# A nanobody loop against the strands of Gar1

The site on Gar1, an H/ACA RNA-protein complex component from Archaeoglobaceae, posed a problem of mixed chemistry. Its strands and adjoining loops placed isoleucines, valines and tyrosines among lysines and an aspartate, so a binder had to cover greasy surface while accommodating both signs of charge. All structures and binding effects described here were computed, not measured.

Target sequence: MLKRIGIVAKISKTGNIIVKAEYVPKIGADVVDKRLRKIGYVYDVIGPVSQPYVVVRPKDKNPDLSGSELFVVIEDGRGGKGKGKGGRKKGGRKGEGSRKGRNR

Starting nanobody: QVQLVESGGGLVQAGGSLRLSCAASRRTGRIPLMAWFRQAPGKEREFVAKINLDDGSTTYGDSVKGRFTISRDNAEYLVYLQMDSLKPEDTAVYYCAANRVALDFNDAELYSYWGQGTQVTVSS

Co-folded model of the target and the binder:
């Protein structure tokens, strides 16, 4: 299911895409354009509650998207896309308690 | 959430100096960006200065560049605005603001957290 976030208002010097939000997505959600091409993911939500802005981290260096509509994919039971960001490889090789027992 | 508390406002003569402080508190997470804005009666909020707390870089509004200095304390999320060579047009309510994302924009509408403001009055 495709849900419209809003219109791109600004693009930062580091490439972050700032969307003036009409819908506030979950952090980590995949962001696409209207043709379903992956743009990046929701990195943060900033601004006041009455007018939030969504910070989108781009997947690739994109052309100027100012004025474009962006969307999130909403799925049953999945929410935003977590791409293993907290994953530690630890399959339990050394058994003493985990987060604690390995190196960094 | 982030809570911001300003202090140090008051009445000062033109040509004088004043130092504002902003203390930020939060339960978890970093605050990489803190800024000062000001609002004179009948005007929109104006960007004054910002500091990136990760790398120490600073940016100033044109009307205060060379007179105001933003800085930080080593011990915690505590930011100062040193205001020198004050002019009557610097009279305003000064607000501290913060974000959990460091952005290179100075727009007030992009800041998530705000203090209550402290009055600065510069008499001629």
């Amino acid at each position: 299911m495709l849900k419209r976030i809003g219109i791109v208002a600004k693009i930062s010097k580091t490439g972050n895409i700032i969307v003036k939000a009409e819908y506030v997505p979950k952090i980590g959600a995949d962001v696409v354009d209207k043709r379903l091409r992956k743009i990046g993911y929701v990195y943060d939500v900033i601004g006041p509650v009455s007018q939030p802005y969504v910070v989108v981290r781009p997947k690739d260096k994109n052309p100027d998207l100012s004025g474009s509509e962006l969307f999130v994919v909403i799925e049953d039971g999945r929410g935003g896309k977590g791409k293993g960001k907290g994953g530690r490889k630890k399959g339990g090789r050394k058994g003493e308690g985990s987060r604690k027992g390995r190196n960094r | 959430q982030v809570q911001l508390v300003e202090s140090g406002g008051g009445l000062v003569q033109a040509g004088g100096s004043l130092r504002l402080s902003c203390a930020a508190s939060r339960r978890t997470g970093r605050i990489p960006l803190m800024a000062w804005f000001r609002q004179a009666p009948g005007k929109e909020r104006e960007f004054v200065a910002k500091i990136n707390l990760d790398d120490g870089s600073t940016t100033y509004g044109d009307s205060v560049k060379g007179r105001f200095t933003i800085s930080r304390d080593n011990a915690e999320y505590l930011v100062y605005l040193q205001m020198d060579s004050l002019k009557p047009e610097d009279t305003a309510v000064y607000y501290c603001a913060a974000n959990r994302v460091a952005l290179d924009f100075n727009d007030a509408e992009l800041y998530s957290y705000w203090g209550q403001g402290t009055q600065v009055t510069v008499s001629s």

Residues are numbered sequentially along each chain, without an antibody numbering scheme. The nanobody met the target through its CDR3 loop, at binder positions 100 to 112. Each mutant was built on and compared with the reference, meaning the best design up to that point.

## The two ends and the middle of CDR3

The first mutant was R100→Q + L110→R. The binder's R100 had grazed the target's D44, while L110 lay against target K10, I46 and Y53. The pair was predicted to bind more weakly and was dropped. No reliable pose emerged, but an arginine near hydrophobic I46 and positive K10 was a plausible liability.

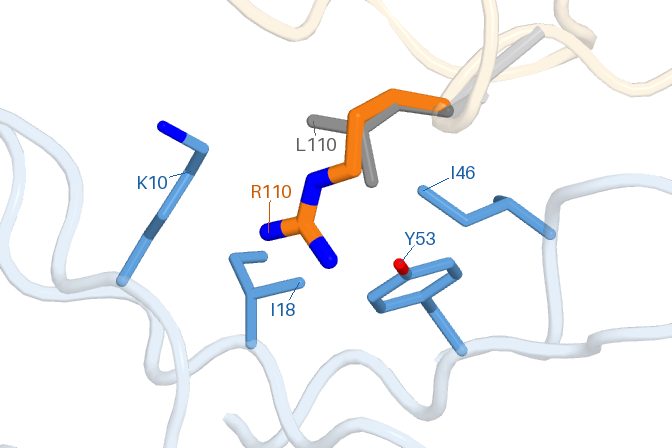
L110→R overlaid on the reference pose near target K10, I46 and Y53, with the old side chain gray, the new one orange and target residues blue. In every panel, a dashed line is a polar contact in that particular model; the text follows the consensus of the predictions, so the two can differ.

F105→L replaced a ring that rested on the target's K10, I11 and S12. Predicted binding was about the same, and F105 stayed. Leucine may have supplied enough hydrocarbon, although its placement was too uncertain to tell.

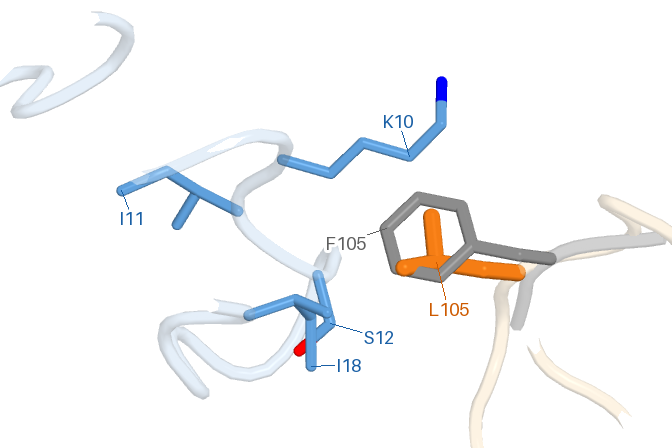
F105→L beside target K10, I11, S12 and I18.

S112→K removed a hydrogen bond to the backbone of target G47. This mutant was predicted to bind more tightly and became the reference. The lysine formed a salt bridge with target D44, hydrogen-bonded to the V45 backbone and leaned on I46. The pose also shifted, with binder V101 trading target D44 for V55. A long side chain with a positive tip probably suited this pairing of greasy and acidic surface.

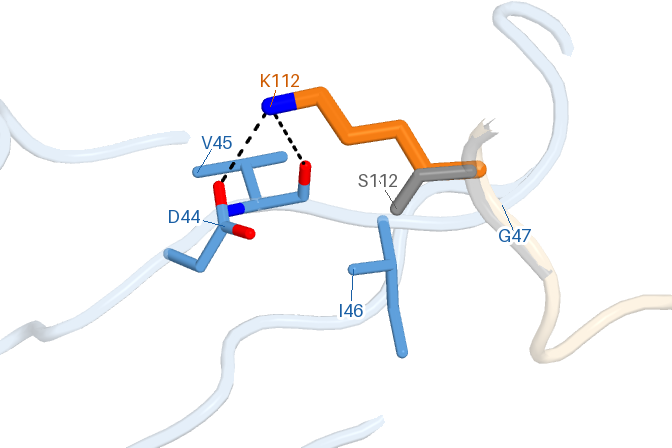
S112→K near target D44, V45, I46 and G47, with the old binder overlaid on the new pose.

D107→E lengthened the acid that paired with the target's K10. It made no appreciable difference to predicted binding and was set aside. The salt bridge survived, suggesting that either length could reach, while binder L110 lost touch with target I46.

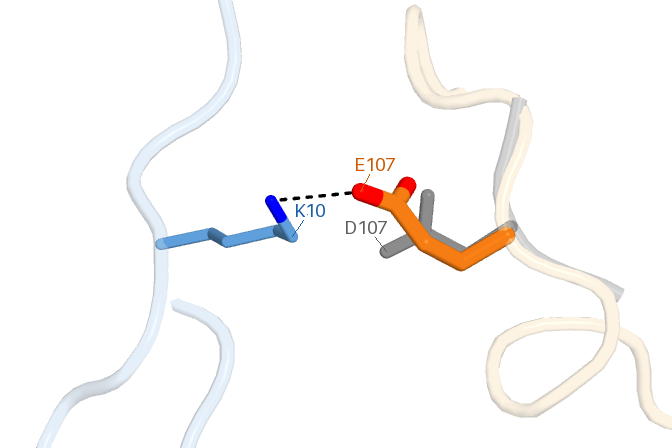
D107→E beside target K10.

R27→N + D104→R + E109→D + Y111→Q changed four positions. R27, in CDR1, had no lasting contact. D104 lay on target S12 and K13 and hydrogen-bonded to the K13 backbone, E109 touched and hydrogen-bonded to target Y53, and Y111 brushed target G47. The result was a far poorer predicted binder, with no dependable pose, and was discarded. Arginine facing K13 was one suspect among the four.

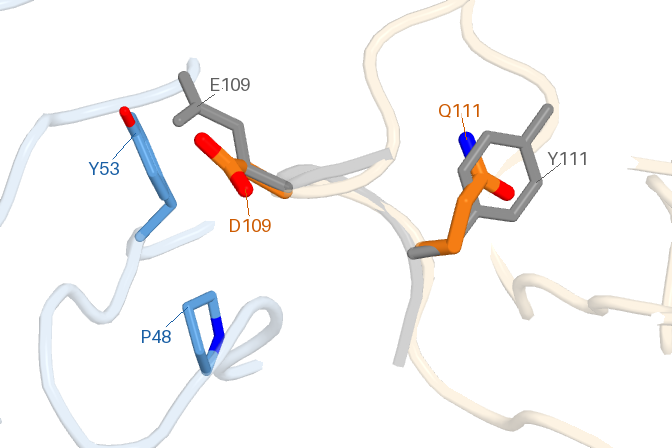
E109→D and Y111→Q overlaid on the reference pose near target P48 and Y53.

## Around the target's I18, Y43 and G47

L103→F enlarged the side chain that sat on target I18. The substitution was expected to hurt badly, so leucine remained. No clear placement was found, and the contacts did not explain the loss.

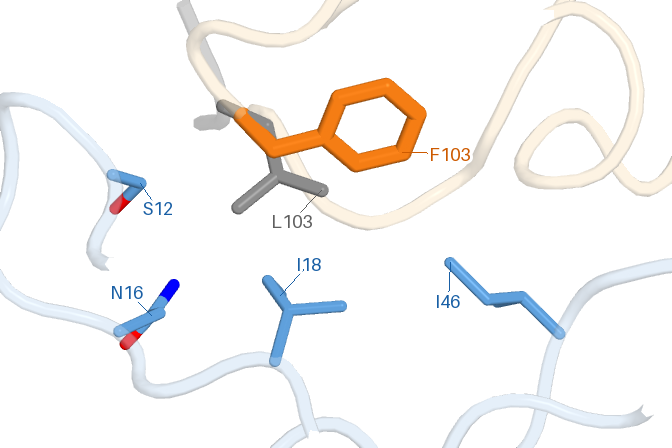
L103→F among target S12, N16, I18 and I46.

In R100→H + D107→E, the arginine had only skimmed target Y43 and D44, and the aspartate had paired with target K10. The combination was predicted to stabilize the complex, and both substitutions entered the reference. H100 made a backbone hydrogen bond to Y43, and E107 kept the salt bridge. Since D107→E alone had been neutral, histidine was the likelier contributor, perhaps by letting the main chain settle against the target.

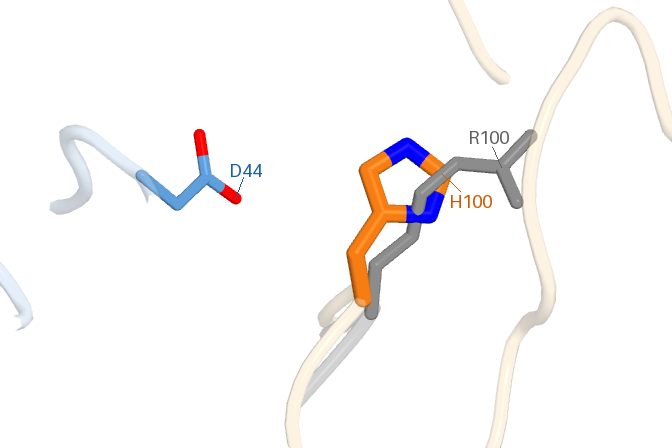
R100→H near target D44.

V101→W put the largest side chain where valine had nestled against target Y43 and V55. Much weaker binding was predicted, and the mutant was rejected. It had no trustworthy pose, possibly because the indole was too bulky for the space.

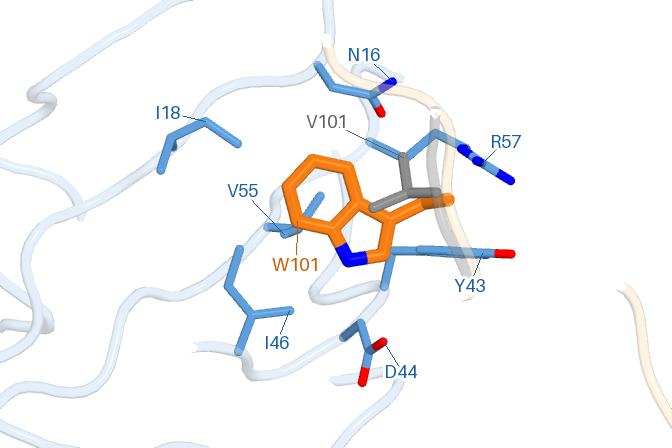
V101→W overlaid on the reference pose among target N16, Y43, V55 and R57.

F105→P exchanged the ring covering target K10, I11 and S12 for proline. This was predicted to destabilize the complex severely and was not kept. The binder could not be placed with certainty; proline probably both covered less surface and constrained the loop.

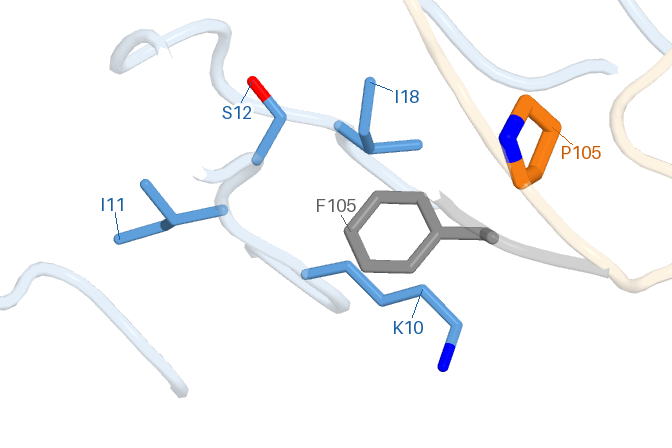
F105→P overlaid on the reference pose beside target K10, I11, S12 and I18.

Y111→L replaced a tyrosine that scarcely reached target G47. The mutant was a better predicted binder and took over as the reference. L111 formed a backbone-to-backbone hydrogen bond with G47. Because the side chain took no part in that bond, leucine presumably acted through the shape of the loop.

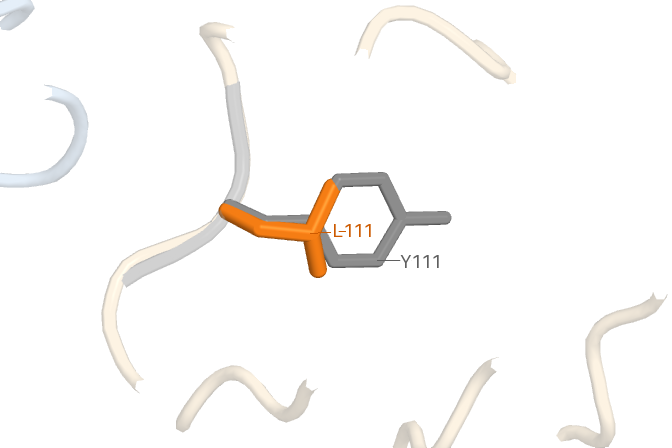
Y111→L, with no target residue close enough to be drawn.

## Along the target's D44 and I46

L111→A + K112→Y altered both the residue bonded to the target's G47 backbone and the lysine that touched target I46 and paired with D44. Together they were expected to hurt greatly and were abandoned. No convincing pose remained. Tyrosine could not have preserved the salt bridge, though alanine may have shared the blame.

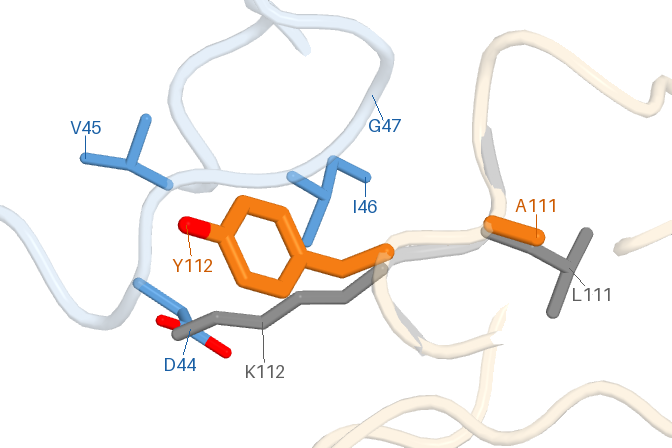
L111→A and K112→Y overlaid on the reference pose near target D44, V45, I46 and G47.

L103→F + K112→S changed the leucine on target I18 and the lysine on target D44 and I46. This mutant was predicted to bind far more weakly, lacked a reliable pose and went no further. Serine gave up the charge pair, but L103→F had already fared badly alone, so the cost of losing lysine was unclear.

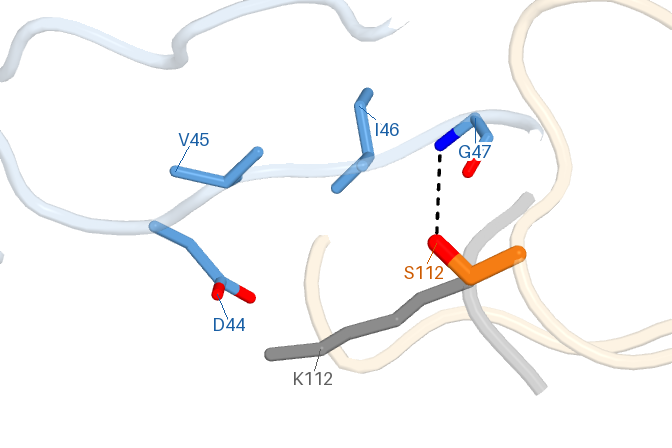
K112→S near target D44, V45, I46 and G47.

F105→I + L110→R replaced the two hydrophobic residues touching target K10; F105 also met target I11 and S12, and L110 met I46 and Y53. Predicted binding fell steeply, and the reference stood. The pose was unresolved. Both mutants carrying R110 had lost ground, consistent with an unwelcome charge, although neither isolated it.

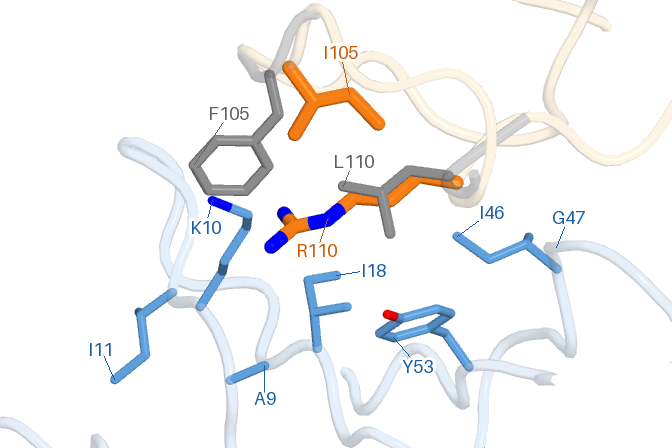
F105→I and L110→R overlaid on the reference pose near target K10, I11, I18, I46 and Y53.

L110→I merely moved a branch in the side chain lying on target K10, I46 and Y53. It gave a much poorer predicted binder and was turned down. With no firm pose to inspect, the likely lesson was that shape mattered here as well as hydrophobicity, since isoleucine branches closer to the backbone.

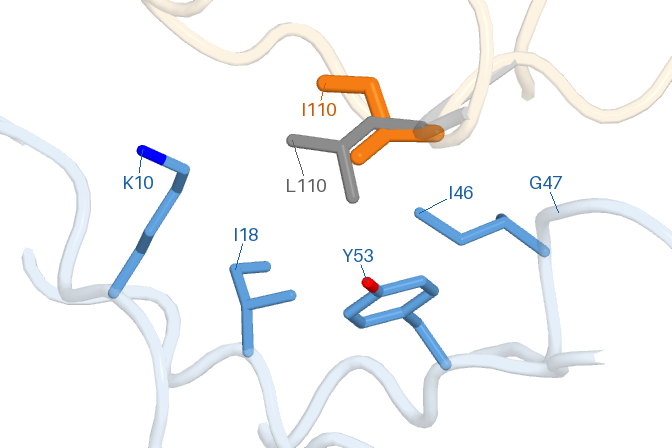
L110→I overlaid on the reference pose among target K10, I18, I46 and Y53.

## From the target's K13 loop to its tyrosines

D104→K reversed the charge of the residue that touched target S12 and K13 and bonded to the K13 backbone. It was predicted to destabilize the complex greatly and was left behind. No pose was dependable. Repulsion from K13 and loss of a hydrogen-bond acceptor would fit both this result and the earlier mutant containing R104.

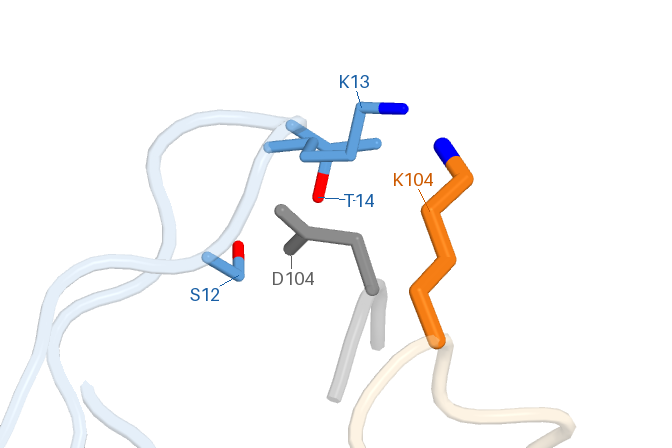
D104→K beside target S12, K13 and T14.

V101→S made the residue on target Y43 and V55 smaller and polar. The change was expected to hurt considerably, and valine was retained. The pose became uncertain, as it had with tryptophan, suggesting that this spot needed a compact hydrophobic group.

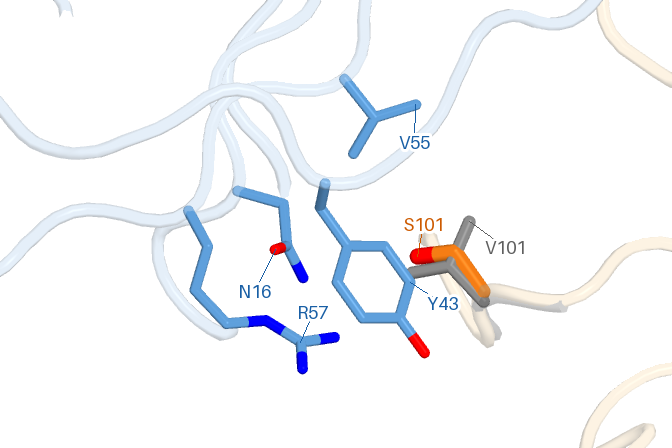
V101→S overlaid on the reference pose among target N16, Y43, V55 and R57.

F105→K + E109→S removed the ring on target K10, I11 and S12 along with the glutamate on target Y53. The mutant was predicted to bind much more weakly and was not adopted. No clear pose was obtained. A lysine beside K10 and a lost contact with Y53 could each have contributed.

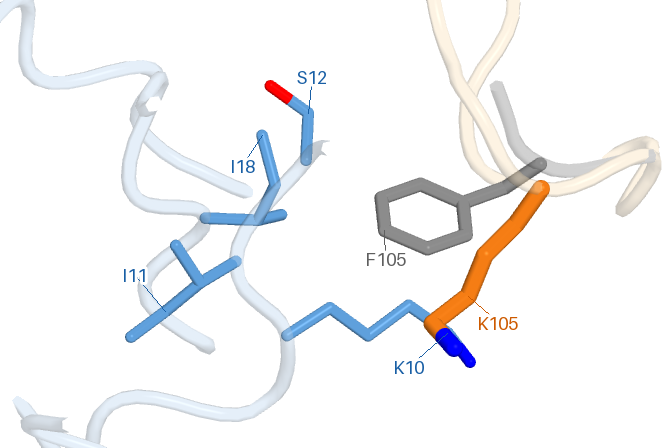
F105→K overlaid on the reference pose beside target K10, I11, S12 and I18.

H100→V replaced the residue whose backbone bonded to target Y43. Predicted binding was far weaker, so histidine stayed. There was no reliable pose, but valine's branching may have disfavored the main-chain shape needed for that bond.

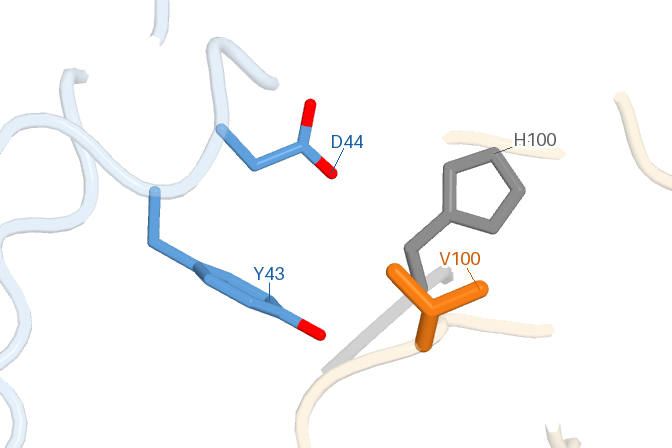
H100→V near target Y43 and D44.

G29→F + P32→K + L103→F + D104→E combined two CDR1 positions lacking steady contacts with the leucine on target I18 and the aspartate on target S12 and K13. The set was predicted to bind more tightly, and all four were carried forward. F103 reached target I46 as well as I18, E104 preserved the aspartate's contacts and hydrogen bond, and F29 and K32 still had no steady contact. Since F103 had appeared in two much weaker predicted binders, its effect seemed to depend on context. The longer acid or the altered CDR1 may have helped position it, but no single substitution could be credited.

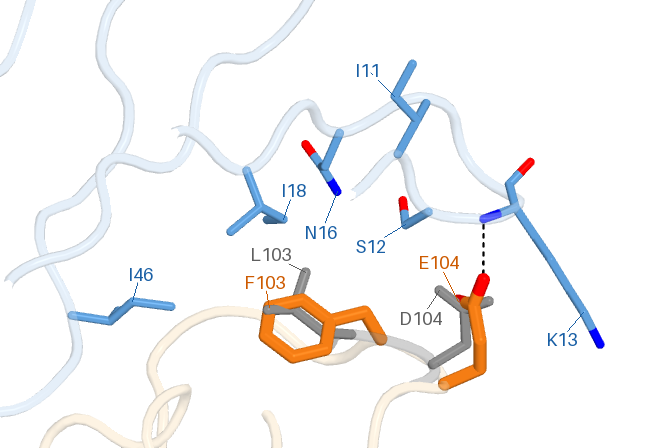
L103→F and D104→E among target S12, K13, N16, I18 and I46.

## What this target wants

That mutant was the best design overall, a far better predicted binder than the starting nanobody, with a confidently modelled interface.

Final nanobody: QVQLVESGGGLVQAGGSLRLSCAASRRTFRIKLMAWFRQAPGKEREFVAKINLDDGSTTYGDSVKGRFTISRDNAEYLVYLQMDSLKPEDTAVYYCAANHVAFEFNEAELLKYWGQGTQVTVSS

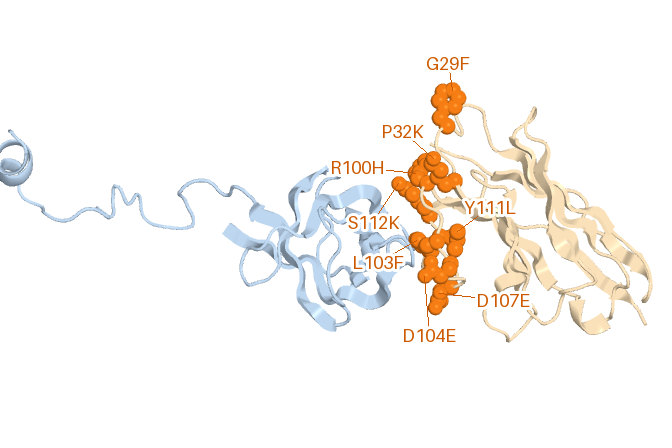
The final complex, with the target pale blue, the binder pale orange and side chains that differ from the start as orange spheres.

The predictions favored a hydrophobic center of specific shape: a compact V101 on the target's Y43 and V55, L110 on its K10, I46 and Y53, and F105 across its K10 to S12 and I18. Leucine appeared tolerable at binder position 105, while phenylalanine at 103 covered target I18 and I46 but was favored only alongside other changes.

Around that center, they favored complementary charges: acids at binder positions 104 and 107 facing target K13 and K10, and lysine at 112 facing target D44. E109 stayed on target Y53, though it was never tested alone. H100 and L111 appeared to help through the main chain, near target Y43 and G47.

The predictions argued against positive charge near the target's lysines, tryptophan or serine at binder position 101, proline at 105, and valine at 100 or isoleucine at 110.